# Mutations at the interface of a nanobody and a plant lipid-transfer protein

The target is a non-specific lipid-transfer protein from Aquilegia coerulea. Its site combines polar and charged helical surfaces, the short loop between them and a stretch near the N-terminus.

Target sequence: MICVFLVLLAMVQVTQADEAYTCLDIQNYMLACTAFMIGDVPRPSLICCDNLKQVRDWGVTTKDKRETCNCLKLAISTYQHIIDERLASMLGMCEVTLSFSLSKNMDCNSIS

Starting nanobody: QVQLQESGGGLVQAGGSLRLSCAASGRTFPDYNMGWFRQAPGKEREFVAAVNGHGDRHYNADSVKGRFTISRDNAKNTVSLQMNSLKPEDTAVYYCAAVEAGDNIETNWRYWGQGTQVTVSS

Modelled complex:
Amino acid sequence: MICVFLVLLAMVQVTQADEAYTCLDIQNYMLACTAFMIGDVPRPSLICCDNLKQVRDWGVTTKDKRETCNCLKLAISTYQHIIDERLASMLGMCEVTLSFSLSKNMDCNSIS
Amino acid sequence: QVQLQESGGGLVQAGGSLRLSCAASGRTFPDYNMGWFRQAPGKEREFVAAVNGHGDRHYNADSVKGRFTISRDNAKNTVSLQMNSLKPEDTAVYYCAAVEAGDNIETNWRYWGQGTQVTVSS
């Protein structure tokens, strides 16, 4: 009994990263993308695209992907005048792959 | 596509250290999560360590935590595994692996090296 329990705990800890990030980090990184999302510039800046790669790289495990998705959803909800079509196209224009699409209504719990 | 080649394996005494290196070919190395796996004779391949595309998040199996350190150099397209305080049970073939960033390290590692033998003697 004890050996089986200890093995299960060890297996769970294998996928936990040593380093933390916060929703504030994600919100701050998304600031570089706001000019594009609100229509002030025709394309995402290089800094916006690089920051999206960092957000991608924080979302490594399923748990992290759901967490970064929820943080992105929160960040999007706080910016005014976001244009839906720009939000939907931004990842593609930056050549960044997340395991989910960006929208005002993301379903982060469905990420597997 | 990425192609991977390990180096640095060999014979080492228990308590010793060894550094494995993996060279990646391709122009998009920062777009991959990188990892190390190992397989001892008669056992299933097991996860050892992983690092994200930026190199700022690290994952370790509990059996090697505190002894092994994964790192990457995106300028040189390399990932390394520093192995300290080696034990005979660390004896295995060590494999470098990659999966596209945005994908999950818990599941589908897509690209694999040929492996390098590490033997830890008493």

All complexes here are modeled, and the binding outcomes are predictions drawn from them rather than measurements. Numbering runs sequentially along each chain and follows no antibody scheme.

Initially, the binder's CDR1 loop pairs with target Arg56, CDR2 spans target Asp57 and the N-terminal stretch, and CDR3 lies along target Val60 to Lys65. Each variant makes one mutation in the current lead, beginning with the starting nanobody.

## 1. Binder position 105

With leucine in place of Ile105 in CDR3, predicted affinity decreases sharply. Isoleucine rests against target Val60 and Thr61, whereas leucine reaches only Val60, and binder Arg57 loses its hydrogen bond to the target Trp58 backbone. Since these side chains are isomers, shape probably matters here.

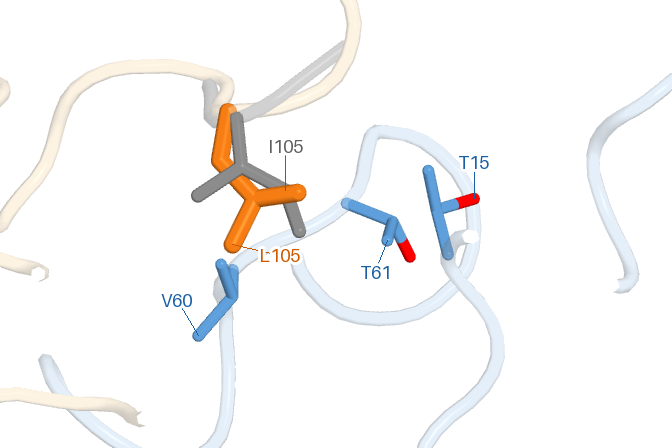
Leucine (orange) in place of Ile105 (gray), with target Thr15, Val60 and Thr61 (blue). Only one of the repeated predictions is pictured each time, with dashes for its possible hydrogen bonds; the text counts only contacts that most of the models share.

## 2. Binder position 103

Arginine in place of Asp103 in CDR3 is predicted to impair binding severely. Aspartate only grazes target Val60 and Lys65, yet the variant cannot be docked reliably. A positive charge near that lysine may be unfavorable.

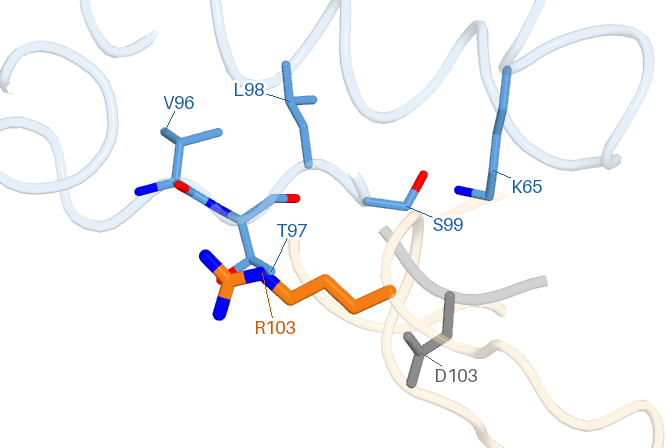
Arginine in place of Asp103, overlaid on the earlier pose, with target Lys65 and Val96 to Ser99.

## 3. Binder position 59

Threonine in place of Tyr59 in CDR2 greatly decreases predicted affinity. Tyrosine contacts target Thr15 to Ala17, Val60 and Thr61, and hydrogen-bonds to Asp64. Threonine, probably too short to span these surfaces, leaves the binder's placement uncertain.

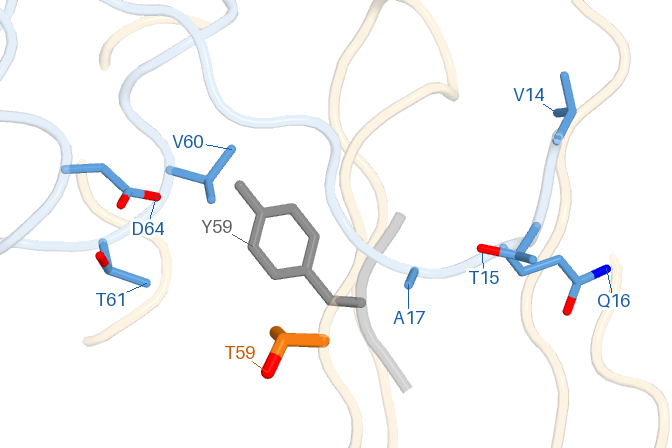
Threonine in place of Tyr59, with target Val14 to Ala17, Val60, Thr61 and Asp64.

## 4. Binder position 54

With glycine in place of His54 in CDR2, predicted affinity increases. Histidine lies against target Lys53, Gln54 and Asp57, bonding to Asp57 through both side chain and backbone. Glycine keeps only the backbone hydrogen bond.

Elsewhere, binder His58 gains hydrogen bonds to target Asp18, and binder Asn52 moves its packing from target Asp57 to Val60. Binder Phe47 and Arg57 lose contact with target Val14 and Tyr21, respectively. Glycine's small size and backbone freedom may let the loop settle more comfortably. This variant becomes the current lead.

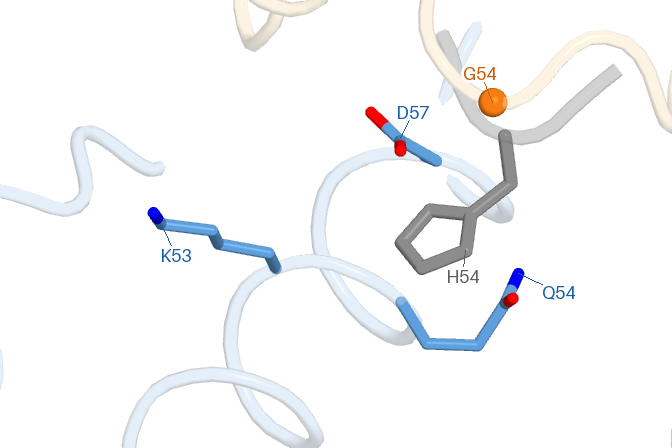
Glycine in place of His54, with target Lys53, Gln54 and Asp57.

## 5. Binder position 106

Arginine in place of Glu106 in CDR3 brings a large decrease in predicted affinity. Glutamate touches target Thr61 and hydrogen-bonds to the backbone and side chain of Thr62. Arginine's side chain cannot accept such bonds, which may explain why no dependable complex emerges.

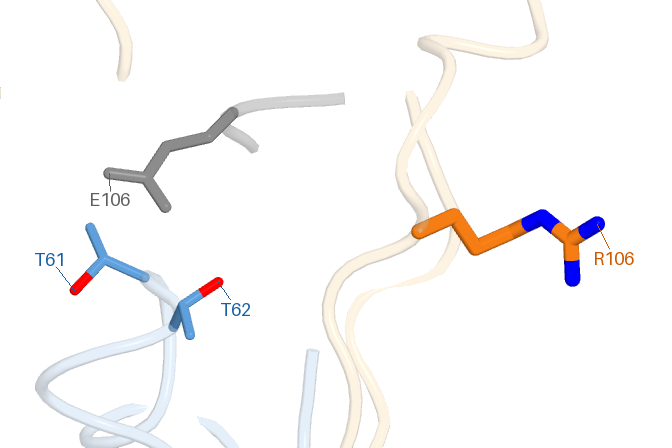
Arginine in place of Glu106, overlaid on the earlier pose, with target Thr61 and Thr62.

## 6. Binder position 31

Leucine in place of Asp31 in CDR1 is predicted to impair binding greatly. Aspartate forms a salt bridge with target Arg56, which uncharged leucine cannot replace. The binder's position becomes uncertain, suggesting that this charge pair helps anchor it.

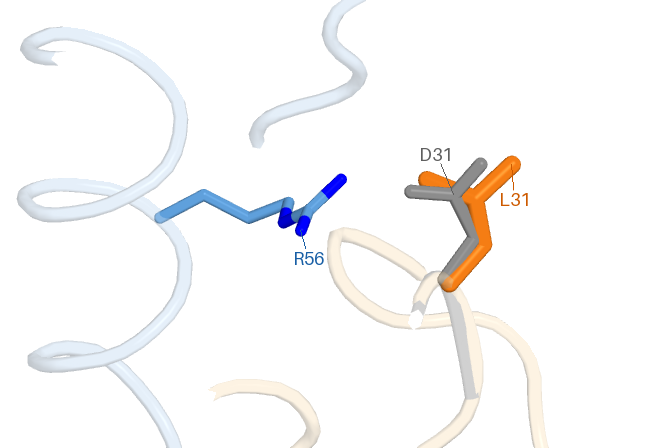
Leucine in place of Asp31, overlaid on the earlier pose, with target Arg56.

## 7. Binder position 101

With tryptophan in place of Ala101 in CDR3, predicted affinity decreases steeply. Alanine's methyl group sits against target Arg56, while the tryptophan variant finds no convincing fit. The space is probably too tight for an indole ring.

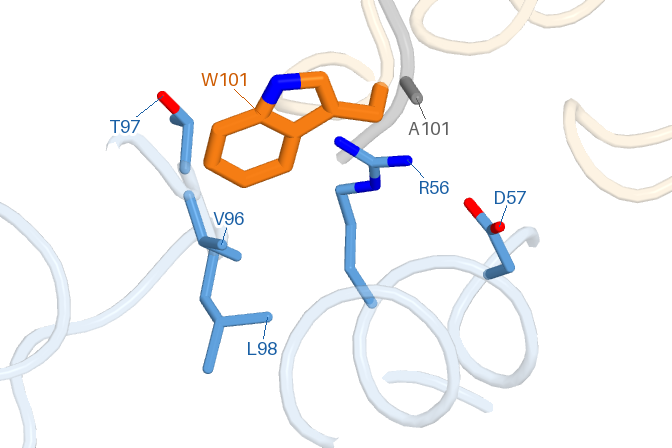
Tryptophan in place of Ala101, overlaid on the earlier pose, with target Arg56, Asp57 and Val96 to Leu98.

## 8. Binder position 52

Alanine in place of Asn52 in CDR2 sharply decreases predicted affinity. Asparagine hydrogen-bonds to the target Asp57 backbone and touches Val60; alanine merely rests against Asp57. The binder shifts, gaining some contacts but losing hydrogen bonds to target Gln54 and Asp18. The amide appears to keep CDR2 aligned.

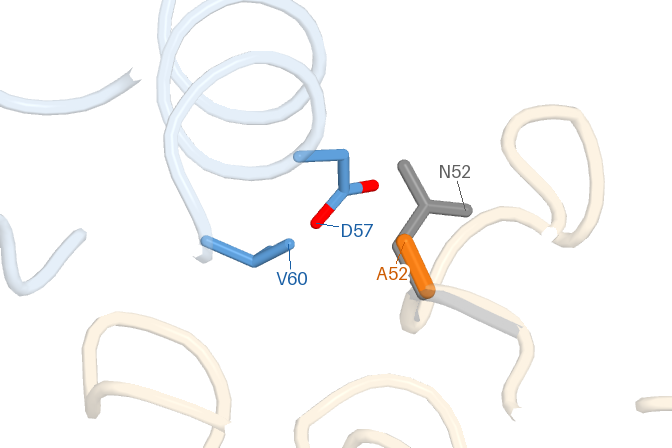
Alanine in place of Asn52, with the old binder overlaid on the new pose beside target Asp57 and Val60.

## 9. Binder position 105

Threonine in place of Ile105 is predicted to impair binding severely. In the current lead, isoleucine covers target Val60 and Thr61 and shares a backbone hydrogen bond with Val60. Threonine branches similarly but is smaller and polar, and yields no reliable complex. Together with the leucine result, this suggests that both shape and hydrophobic bulk matter.

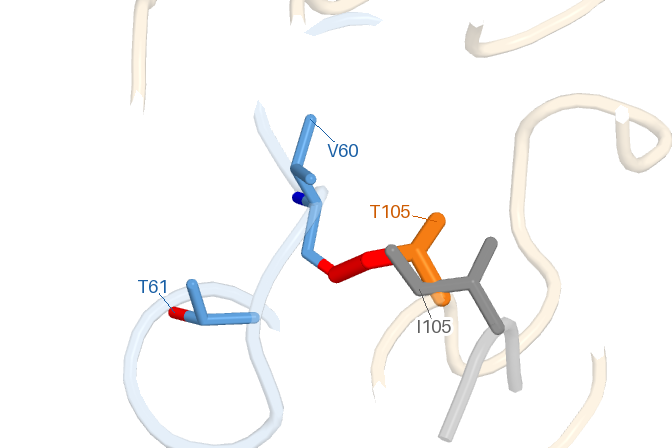
Threonine in place of Ile105, with target Val60 and Thr61.

## 10. Binder position 54

With valine in place of Gly54, predicted affinity decreases greatly. Valine keeps the backbone hydrogen bond to target Asp57 and adds packing there, but binder Asn52 loses contact with target Val60. As with histidine, a side chain may restrict the loop enough to outweigh its own contacts.

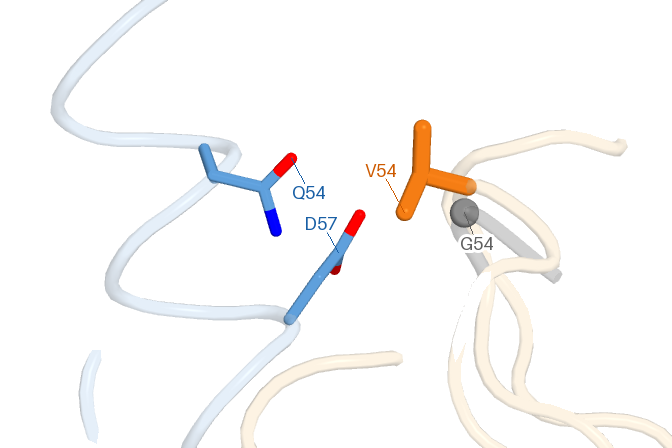
Valine in place of Gly54, with target Gln54 and Asp57.

## 11. Binder position 52

Lysine in place of Asn52 causes a large decrease in predicted affinity. Asparagine's hydrogen bond to the target Asp57 backbone and contact with Val60 give way to an ill-defined complex. Although lysine complements the nearby negative charge, this result and alanine's suggest that a compact amide fits better.

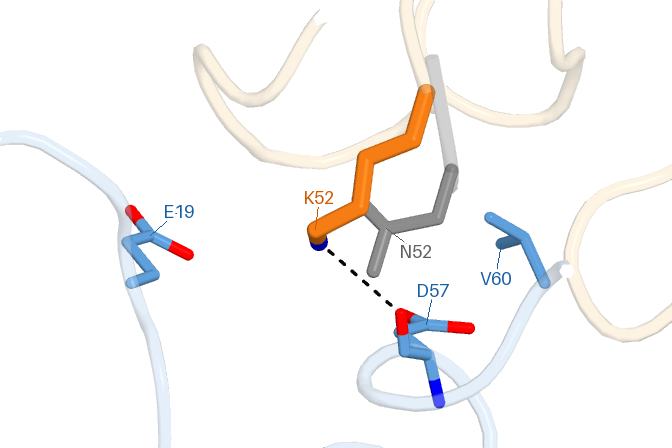
Lysine in place of Asn52, with target Glu19, Asp57 and Val60.

## 12. Binder position 102

Leucine in place of Gly102 in CDR3 is predicted to impair binding greatly. It retains glycine's backbone hydrogen bond to target Lys65, adds another to Ser99 and meets Thr97 and Leu98. However, the binder shifts: its His58 loses hydrogen bonds to target Asp18, and its Asn104 leaves target Lys65. These losses apparently outweigh the gains, which include framework contacts with target Val12.

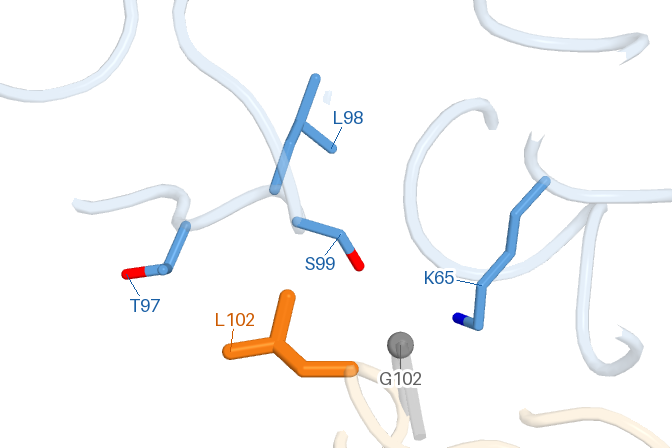
Leucine in place of Gly102, with the old binder overlaid on the new pose beside target Lys65 and Thr97 to Ser99.

## 13. Binder position 59

With histidine in place of Tyr59, predicted affinity decreases sharply. Tyrosine lies against target Val60 and Thr61, whereas histidine makes no lasting contact. Binder Arg57 gains a salt bridge to target Asp64, but other contacts with target Asp18, Val60 and Lys65 disappear. The smaller, more polar ring seems a poor match for this surface.

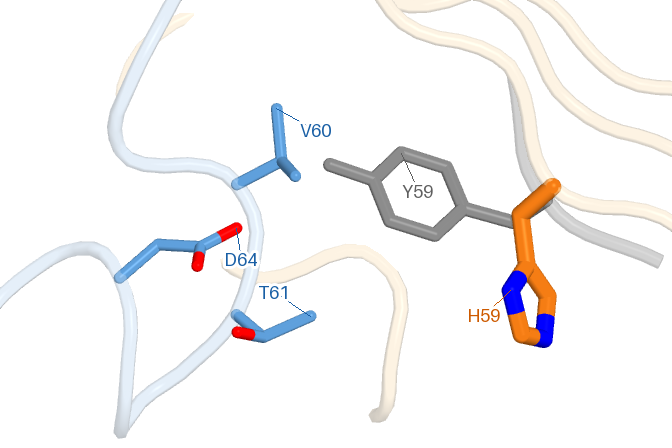
Histidine in place of Tyr59, with target Val60, Thr61 and Asp64.

## 14. Binder position 56

Glycine in place of Asp56 in CDR2 decreases predicted affinity, though less steeply than the preceding mutation. A side-chain hydrogen bond to target Gln54 is exchanged for a backbone bond with target Glu19, and binder Arg57 gains a salt bridge to target Asp64. The new interactions apparently do not fully compensate.

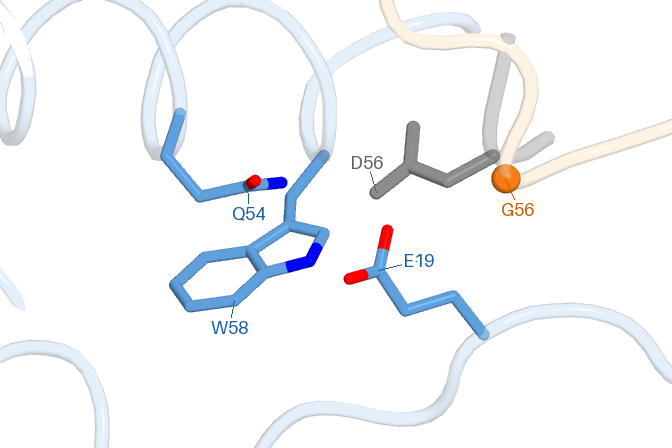
Glycine in place of Asp56, with target Glu19, Gln54 and Trp58.

## 15. Binder position 59

Arginine in place of Tyr59 is predicted to impair binding severely. Without tyrosine against target Val60 and Thr61, the binder has no well-defined placement. Arginine has reach, but like threonine and histidine it lacks the broad aromatic ring that this surface seems to prefer.

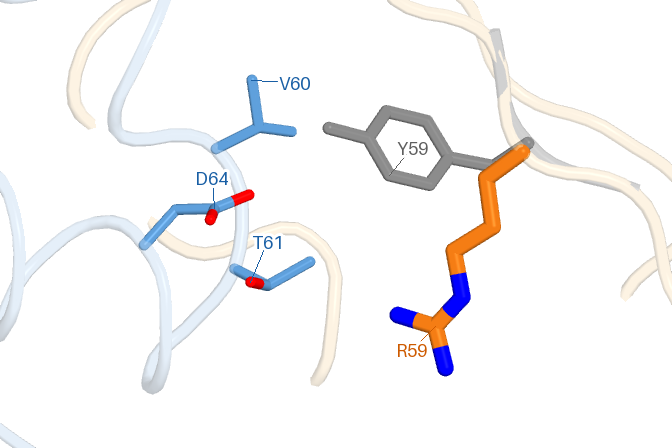
Arginine in place of Tyr59, overlaid on the earlier pose, with target Val60, Thr61 and Asp64.

## 16. Binder position 103

With valine in place of Asp103, predicted affinity decreases greatly. Both residues only brush target Val60 and Lys65. Binder Arg57 even gains packing against target Tyr21, and binder Tyr59 a hydrogen bond to target Asp64. The contacts do not explain this result.

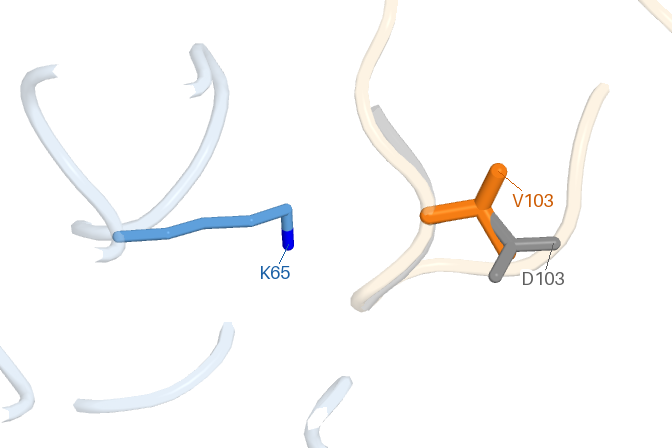
Valine in place of Asp103, with target Lys65.

## 17. Binder position 101

Glutamine in place of Ala101 sharply decreases predicted affinity. Where alanine simply touches target Arg56, glutamine packs against and hydrogen-bonds to both Arg56 and Asp57. Yet the binder shifts, losing its Asp31 salt bridge and its His58 bonds to target Asp18, while its Asp56 approaches the similarly charged target Asp57. As with tryptophan, extra bulk is the likely cause.

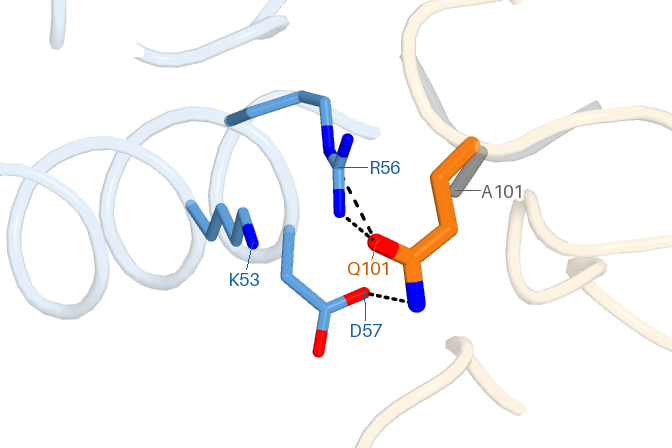
Glutamine in place of Ala101, with the old binder overlaid on the new pose beside target Lys53, Arg56 and Asp57.

## 18. Binder position 102

Tyrosine in place of Gly102 is predicted to improve binding. It keeps the backbone hydrogen bond to target Lys65 and adds packing against Thr97 and Leu98, while the backbone of binder Pro30 gains a hydrogen bond to target Arg56. Leucine reaches the same patch but displaces the binder, so a flat ring may fit where a branched chain does not. This variant becomes the current lead.

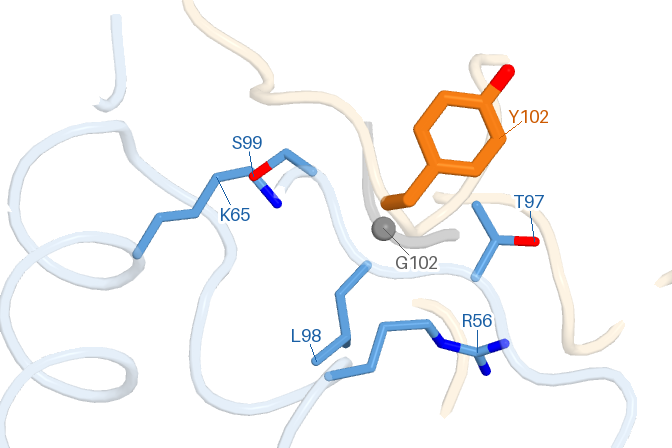
Tyrosine in place of Gly102, with target Arg56, Lys65 and Thr97 to Ser99.

## Final design and target preferences

The best design carries glycine in place of His54 and tyrosine in place of Gly102. Its predicted affinity exceeds that of the starting nanobody, and its interface is modeled with confidence.

Final sequence: QVQLQESGGGLVQAGGSLRLSCAASGRTFPDYNMGWFRQAPGKEREFVAAVNGGGDRHYNADSVKGRFTISRDNAKNTVSLQMNSLKPEDTAVYYCAAVEAYDNIETNWRYWGQGTQVTVSS

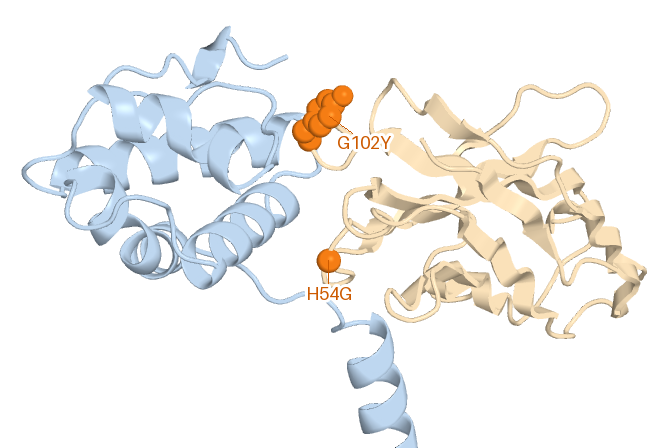
The final complex, with the target pale blue, the binder pale orange and side chains that differ from the start as orange spheres.

The predictions favor a binder that covers target Val60 and Thr61 with a broad aromatic ring at position 59 and isoleucine at 105. Around this center they favor matched polar groups: binder Asp31 with target Arg56, binder Asn52 with the target Asp57 backbone, binder Glu106 with target Thr62 and, less critically, binder Asp56 with target Gln54. Binder Asp103 is also preferred, despite its sparse contacts.

Size preferences are local, with glycine favored at binder position 54, alanine at 101 and tyrosine at 102, where the ring reaches target Thr97 and Leu98. The predictions argue against long, positively charged side chains at binder positions 52, 59, 103 and 106. They also disfavor mutations that gain local contacts while shifting the binder and breaking its His58 hydrogen bonds to target Asp18.